The binder covers a surface of strands and adjoining loops on an acyltransferase from Chloroflexota, of which the sequence shown may be a single domain. This surface takes in the N-terminus and mixes charged side chains with aliphatic and aromatic ones.

The target sequence is: MARTPVYMPKFGMTMTEALIVEWHFKPGDQISAGDVLVTIETEKVNEDLEASVSGTLVELLYPADEEVPVGEIIAYIDAA

The starting binder is an antibody Fv: VH: QVQLQESGPGLVKPSETLSLTCTVSGFSVSDYLMHWVRQAPGKGLEWLGVILNPDVTIYNTPFTSRLTISVDTSKNQFSLKLSSVTAADTAVYYCARQDKGAIAHWGQGTLVTVSS VL: EIVLTQSPDFQSVTPKEKVTITCRASQSVDSLLHWYQQKPDQSPKLLIKHASKLESGIPSRFSGSGSGTDFTLTINSLEAEDAATYYCQQTYSWPLTFGQGTKLEIK

Computed backbone of the complex, before any changes:
């Protein structure tokens, strides 16, 4: 199956980056659509990013406690 | 400082099992996708497989019946076993670590010759 | 499986010149295409990831472009130390595959 990227989303109009607070899964884990994949911090507010597809988590590109620009790929999922 | 070192016998007889170990330092093998890649003398690179976690491995199609990749997290090592080898399996074998979507860190490689 | 075809197989080049190497994928790999340099008796070295992102520590004379099926590695002023074999590689789908390689030699 094709590798599906997960991007750092834009939750606010002025947001240019966000802090990765916590990944809730590890490479090799089975993901269901709607699962909270990662918690990010934007301008002092935590937001949960849900998986949009079901499949196998392949890679986390940035560790927790790292700020990542909006639009960067932060994970790869092999969609089922 | 990220370091990877392949080790194992340089000579293996046909029909036997090729066995290699990759010892790493500067990171935990459990935190990264770890790959094996080989290169026959004078030839290109051939991807063998990856381990995502101790229970999930993915092998290149021709090797699914002969190849086992495994990890020993207590020794910070990961290994390759290739059964029923022939002269076609003579190659330099590399262990490698993925970083941010690409295979970024490579061991120095070890030559394994399959010969009677 | 996705086949990557590089061109040319071999090129003899003059220092200071611009060198272009191409990689064609048998189907789209989006931007999940990477470039490696391998000098004789050495391990491969990552140069470019995700088609165009220069890896840390790699000289700025190296650049990459393309998406989908057609990709290019450019060396914008060749130095003697750039004599090597260059490989493209895709991570779009399993199995991961490499191009056949392009060997550069200095005239």
């Amino acid at each position: 199956m094709a590798r599906t990227p997960v991007y750092m989303p834009k939750f606010g109009m002025t947001m240019t980056e966000a802090l990765i607070v916590e990944w809730h899964f590890k490479p090799g884990d089975q993901i269901s659509a709607g699962d909270v994949l990662v918690t990010i911090e934007t301008e002092k507010v935590n937001e949960d990013l849900e998986a949009s597809v079901s499949g196998t988590l392949v890679e986390l590109l940035y560790p927790a406690d790292e700020e990542v620009p909006v639009g960067e790929i932060i994970a790869y999922i092999d969609a089922a | 400082q990220v370091q990877l070192q392949e080790s194992g016998p340089g000579l293996v007889k046909p029909s036997e099992t090729l066995s290699l170990t990759c010892t790493v330092s500067g990171f935990s093998v459990s935190d990264y996708l770890m790959h094996w890649v080989r290169q026959a003398p004078g030839k290109g690179l051939e991807w063998l497989g990856v381990i995502l976690n101790p229970d999930v491995t993915i092998y290149n199609t021709p090797f699914t019946s002969r190849l086992t990749i495994s990890v020993d997290t207590s020794k910070n090592q990961f290994s390759l076993k290739l059964s029923s080898v022939t002269a076609a399996d003579t190659a330099v074998y590399y262990c490698a670590r993925q970083d941010k979507g690409a295979i970024a860190h490579w061991g120095q490689g070890t030559l394994v010759t399959v010969s009677s | 499986e996705i086949v990557l075809t590089q061109s040319p197989d071999f090129q003899s080049v003059t220092p200071k010149e611009k060198v272009t190497i191409t990689c064609r994928a048998s189907q789209s790999v989006d931007s999940l295409l990477h470039w490696y340099q391998q000098k004789p008796d050495q391990s491969p070295k990552l140069l470019i990831k995700h088609a165009s992102k220069l890896e840390s520590g790699i000289p700025s004379r190296f650049s990459g472009s393309g998406s989908g099926t057609d990709f290019t590695l450019t060396i914008n002023s060749l130095e003697a130390e750039d004599a090597a074999t260059y490989y493209c590689q895709q991570t779009y789908s399993w199995p991961l595959t490499f191009g056949q390689g392009t060997k550069l030699e200095i005239k």

All structures and shifts in binding described here are computed, and none has been checked by measurement. Binder residues carry the prefix H: or L: for the heavy or light chain, and target residues have no prefix. Numbering runs sequentially along each chain and follows no antibody scheme.

In the starting model, H:L33, H:L52, H:N53 and H:V56 gather around P27 and G28, while CDR-H3 hydrogen-bonds to E59 through the side chain of H:Q98 and the backbones of H:K100 and H:G101. In the light chain, L:L32, L:T91, L:Y92 and L:W94 surround R3, L:H50 hydrogen-bonds to Y76, and L:W94 also bonds to D78. Each candidate is compared with the parent, meaning the best design so far.

For H:N53H, H:V56H and L:T91Q together, the prediction is that binding goes down. In the parent, H:N53 hydrogen-bonds to the backbone of P27, H:V56 rests on G28, and the backbone of L:T91 bonds to R3. The candidate cannot be placed reliably, so its contacts are unknown. All three replacements are larger and may crowd the interface, but none can be singled out. The starting design remains the parent.

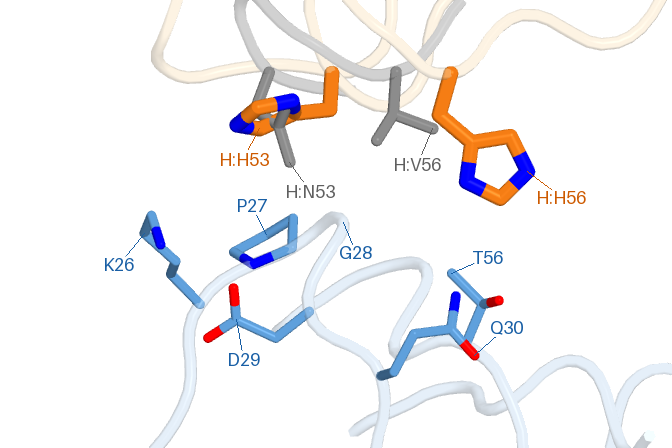
H:N53H and H:V56H are shown near K26, P27 and G28, with old side chains in gray, new ones in orange and target residues in blue. Throughout, dashed lines are the polar contacts of just the one model drawn; some don't hold up in repeat predictions, and the text doesn't count them.

The interface formed with H:K100L and L:S93K is likely better than that of the parent. H:K100 hydrogen-bonds to E59 and the L61 backbone and lies against Y62, whereas the leucine settles on Y62 and P63, whose rings suit a nonpolar side chain. L:S93 only grazes M1, and the lysine replacing it finds no lasting partner. The pose also shifts: H:N53 moves its bond from the P27 backbone to that of G28, H:Q98 trades E59 for the V58 backbone, H:L52 leaves G28, and L:D30 gains a bond to Y76. The benefit may therefore come from the rearrangement as a whole. Both changes are carried forward.

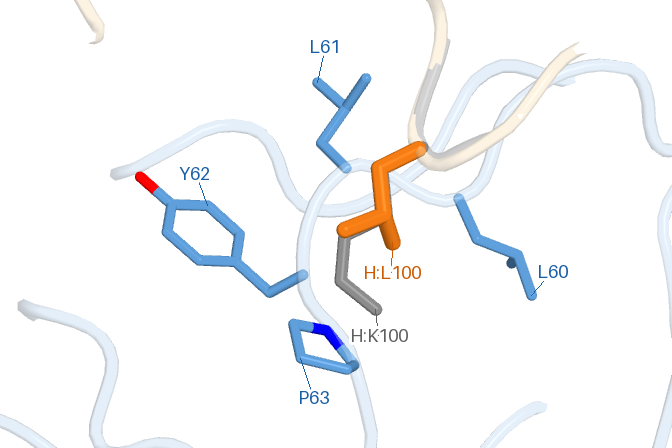
H:K100L is shown beside L61, Y62 and P63, with the old binder laid onto the new pose.

With H:L100I and H:G101L, the modelled complex seems far more loosely bound. In the parent, H:L100 covers Y62 and P63, and H:G101 just brushes E59 and L60. No dependable pose emerges for the candidate. A leucine may not fit where glycine sits, although the branching of isoleucine close to the backbone could also disturb the loop. Neither change is kept.

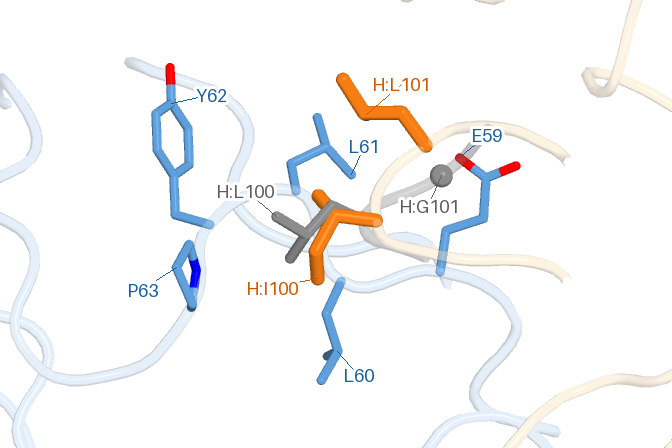
H:L100I and H:G101L are shown along the target stretch from E59 to P63.

Should L:D30Y be adopted, the target is expected to be held far more weakly. This CDR-H3-independent contact comes from CDR-L1, where the aspartate hydrogen-bonds to Y76 in the parent. A compact carboxylate is a good acceptor for a tyrosine hydroxyl, and a bulky ring probably cannot reproduce that geometry, though the candidate's placement is too uncertain to tell. The aspartate stays.

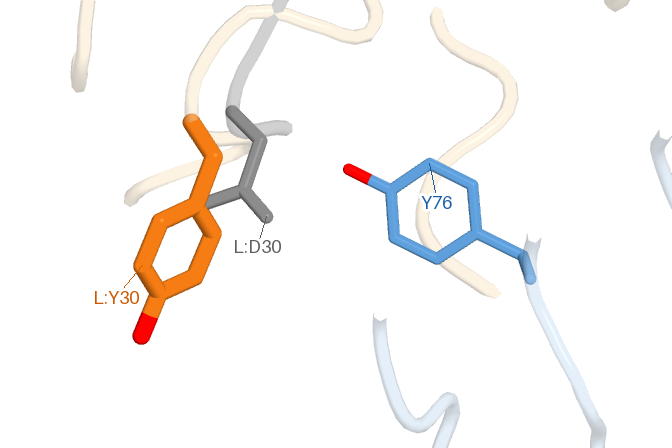
L:D30Y is shown next to Y76.

Once H:L100K, L:K53S and L:L96Y are introduced, the Fv is predicted to become a much tighter binder. In CDR-L3, L:L96 has no stable contact, but the tyrosine both packs against R3 and hydrogen-bonds to it, offering the arginine a ring and a hydroxyl. The restored H:K100 gives up P63, bonds to E59 through its backbone, and lies along L61 and Y62. In CDR-L2, L:S53 loses the bond and packing that the lysine makes with Y62.

The pose shifts again, returning H:N53 from the G28 backbone to that of P27 and bringing H:L52 onto P27 and H:V56 onto G28. The bonds from H:Q98 to V58 and from L:D30 to Y76 disappear. Fuller enclosure of R3 is a plausible source of the gain, but no candidate isolates it. All three changes pass into the new parent.

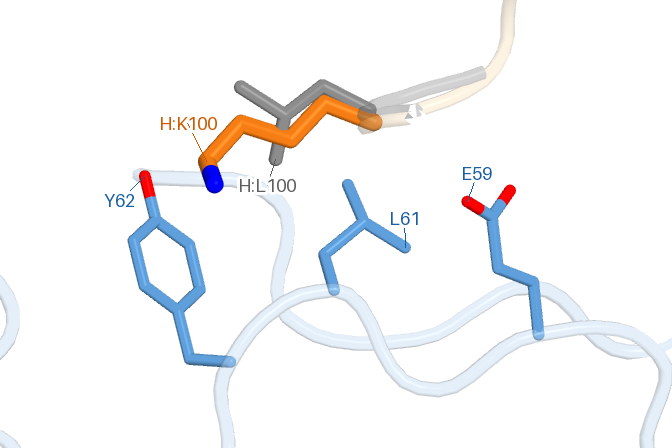
H:L100K is shown with E59, L61 and Y62, the old binder being superimposed on the new pose.

The computed call for H:G101F, L:L32W and L:Y96F is that binding falls sharply. The parent uses the H:G101 backbone to bond to E59, L:L32 to pack against R3 and Y76, and L:Y96 to hold R3. The candidate has no trustworthy pose. It adds large rings at close contacts and removes the hydroxyl of L:Y96, and any of these could be responsible. The parent is unchanged.

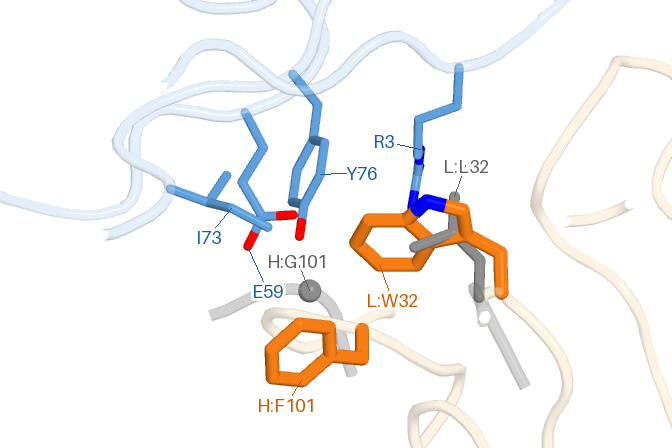
L:L32W and H:G101F are shown among R3, E59, I73 and Y76.

With H:G101D alone, the interface is likely far worse than the parent's. The glycine backbone hydrogen-bonds to E59, so an aspartate here would bring both bulk and negative charge close to a carboxylate. Its actual contacts cannot be modelled with confidence, which leaves crowding and repulsion as inferences. The glycine is retained.

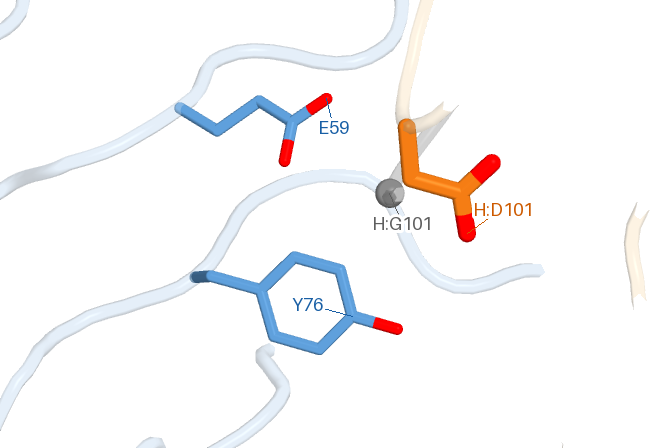
H:G101D is shown near E59 and Y76.

With H:Q98L, the predicted complex seems much more loosely bound. The glutamine both touches E59 and hydrogen-bonds to it, while leucine keeps only the packing. This probably leaves the carboxylate partly covered by a side chain that cannot donate a bond. Elsewhere, H:N53 gains contact with K26 and L:W94 with V58, but H:L33 leaves V58, H:K100 leaves L61, and L:H50 loses its bond to Y76. The change is set aside.

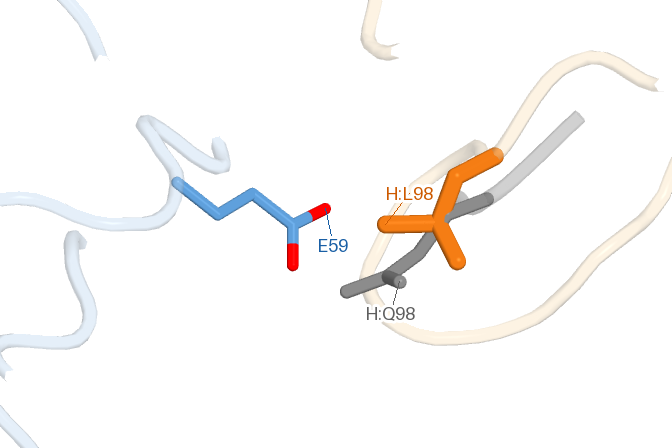
H:Q98L is shown beside E59.

Should H:Q98Y and L:L32Y be adopted, the computed hold on the target becomes far weaker. They replace the amide that bonds to E59 and the CDR-L1 leucine that lies against R3 and Y76. Tyrosine can donate a hydrogen bond, but its long, rigid ring may fit poorly at either site. Without a reliable pose, this remains a suggestion, and the parent stands.

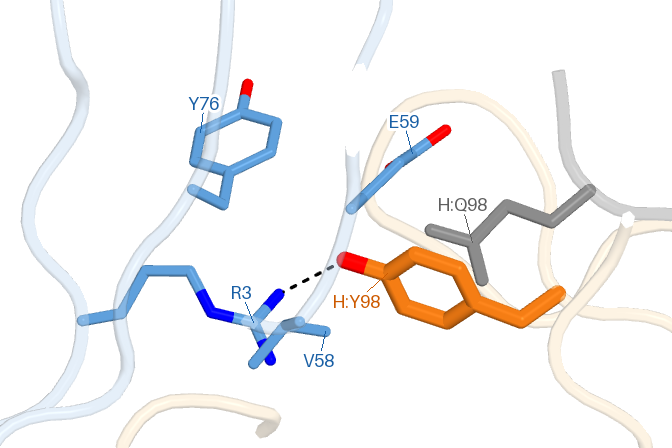
H:Q98Y is shown with R3, V58, E59 and Y76.

Once H:D99G is introduced, the Fv becomes a tighter binder in the prediction. Both aspartate and glycine make only marginal contact with E59 from this CDR-H3 position, so the contacts do not explain the gain. Removing a negative charge near E59 may ease repulsion, or glycine may let the loop bend more comfortably. The change is carried forward.

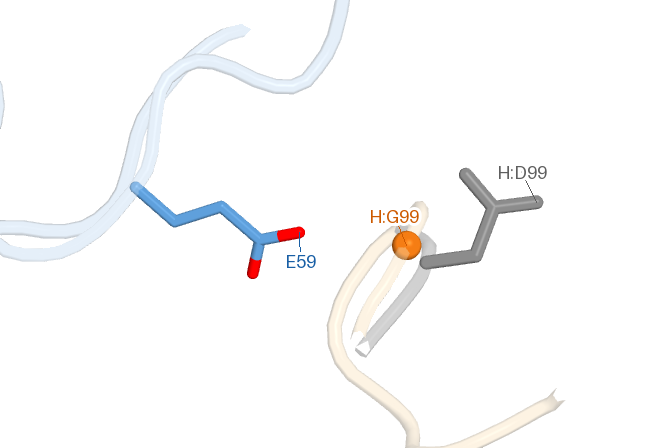
H:D99G is shown near E59.

For L:H50K with L:W94Q, predicted binding is down by a wide margin. In the parent, L:H50 hydrogen-bonds to Y76, and L:W94 lies against R3 while bonding to D78. The candidate's orientation is unresolved. Both replacements can form hydrogen bonds, but they are flexible and lack the flat rings that presumably position those bonds and help cover the arginine. Neither is adopted.

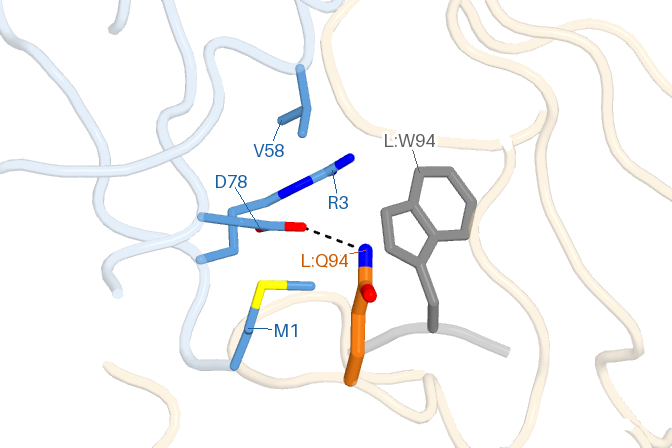
L:W94Q is shown among M1, R3, V58 and D78.

The interface with H:K100N and L:K93F is likely much poorer than that of the parent. Asparagine preserves the backbone bond to E59 but loses the packing on L61 and Y62. L:K93, which in this parent rests on M1 and A2, gives way to a phenylalanine touching the same residues. The contacts point to the loss of the long aliphatic stem of H:K100, although each change also removes a positive charge and their effects cannot be separated. Both lysines stay.

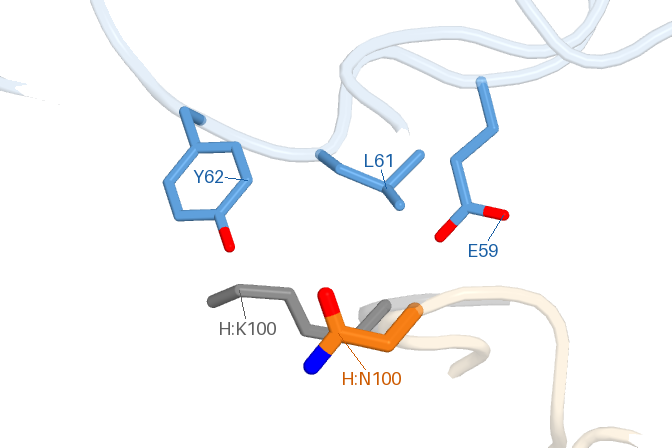
H:K100N is shown with E59, L61 and Y62.

With H:Q98F, H:K100A and L:K93Y, the computed complex seems far less tightly bound. No credible pose is available, but phenylalanine cannot supply the side-chain bond of H:Q98 to E59, and alanine is probably too short to span L61 and Y62. The effect of a tyrosine beside M1 and A2 is unknown. The parent is kept.

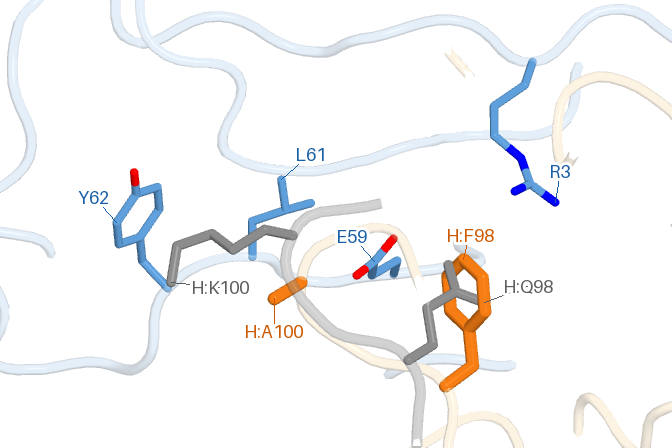
H:K100A and H:Q98F are shown near R3, E59, L61 and Y62.

Should H:M34Q, H:Q98S and H:K100V be adopted, the target is predicted to be held much more weakly. H:M34 in CDR-H1 has no persistent target contact, so any effect there is probably indirect. Serine may be too short to reach E59 as glutamine does, and valine may not match the reach of lysine along L61 and Y62. The model gives no firm placement to test these ideas, and the changes are dropped.

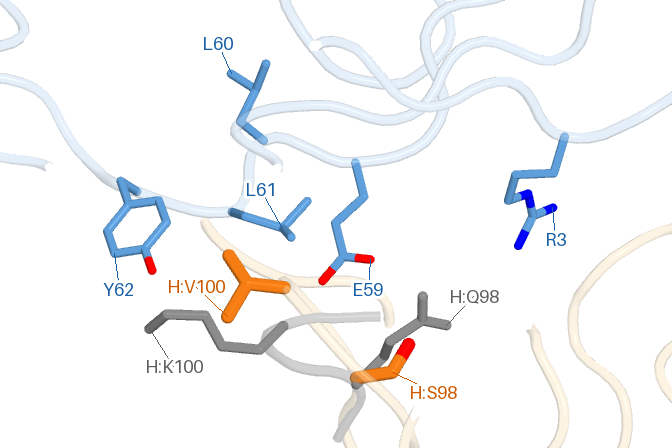
H:K100V and H:Q98S are shown near E59, L61 and Y62, with the candidate laid onto the parent's pose.

Once H:L52Y, L:L32M and L:Y92W are introduced, the Fv is expected to become a far weaker binder. H:Y52 extends the leucine's contact with G28 to P27 and V58, and L:M32 adds P5 to R3 and Y76. L:W92 keeps both the packing on A2 and the backbone pairing with R3. The only contact lost is that of H:L33 with P27, which hardly explains so large a decline. Strain from the bulkier residues is possible, since touching more of the target need not mean fitting it better. The parent stands.

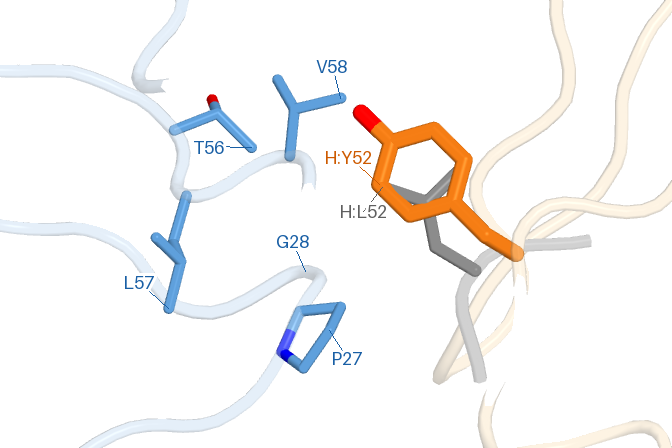
H:L52Y is shown with P27, G28, T56, L57 and V58.

The prediction for H:G101R is that binding drops steeply. The parent's glycine bonds to E59 through its backbone, and the arginine candidate has no well-defined pose. Since a positive charge fares badly here just as a negative one does, charge alone is an unlikely explanation. A need for glycine's small size or backbone freedom fits both results, as well as the candidates containing leucine or phenylalanine at this position. The glycine stays.

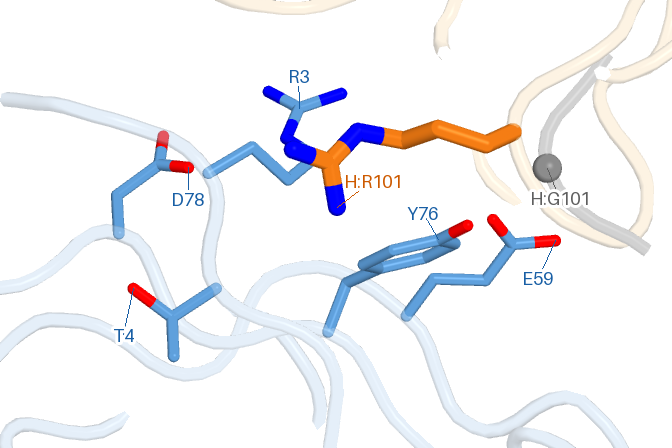
H:G101R is shown near R3, E59, Y76 and D78, with the candidate superimposed on the parent's pose.

The best design overall is thus the one formed by adding H:D99G. It differs from the start by H:D99G, L:K53S, L:S93K and L:L96Y, has a confidently modelled interface, and is predicted to bind far better than the starting Fv.

Its sequence is: VH: QVQLQESGPGLVKPSETLSLTCTVSGFSVSDYLMHWVRQAPGKGLEWLGVILNPDVTIYNTPFTSRLTISVDTSKNQFSLKLSSVTAADTAVYYCARQGKGAIAHWGQGTLVTVSS VL: EIVLTQSPDFQSVTPKEKVTITCRASQSVDSLLHWYQQKPDQSPKLLIKHASSLESGIPSRFSGSGSGTDFTLTINSLEAEDAATYYCQQTYKWPYTFGQGTKLEIK

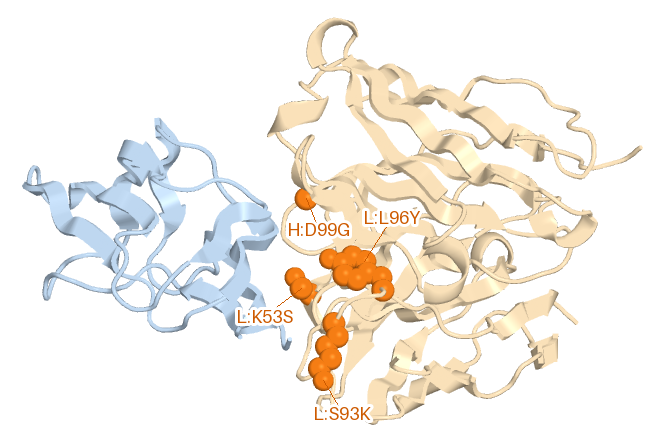
The whole final complex is shown with the target in pale blue, the binder in pale orange, and the side chains that differ from the start as orange spheres.

Against this target, the predictions favor a binder organized around E59 and R3. At E59, they favor a hydrogen-bonding amide at H:Q98, no side chain at H:G101, and glycine over aspartate at H:G99, each supported by a change made alone. A long side chain at H:K100 covers L61 and Y62, although leucine there also appears in an improved candidate. Around R3, the favored arrangement combines aliphatic packing from L:L32, backbone bonds from L:T91 and L:Y92, and rings able to hydrogen-bond at L:W94 and L:Y96. At the margins, L:H50 bonds to Y76, L:K93 lies on M1 and A2, and the modestly sized H:L33, H:L52, H:N53 and H:V56 cover P27 and G28. These latter preferences rest on modelled contacts and combined changes, so they are less certain.

The predictions disfavor replacing H:G101, removing the donor at H:Q98, or putting a tyrosine in place of L:D30. More tentatively, they argue against cutting H:K100 down to a small residue and against adding bulk where the binder already sits close to the target.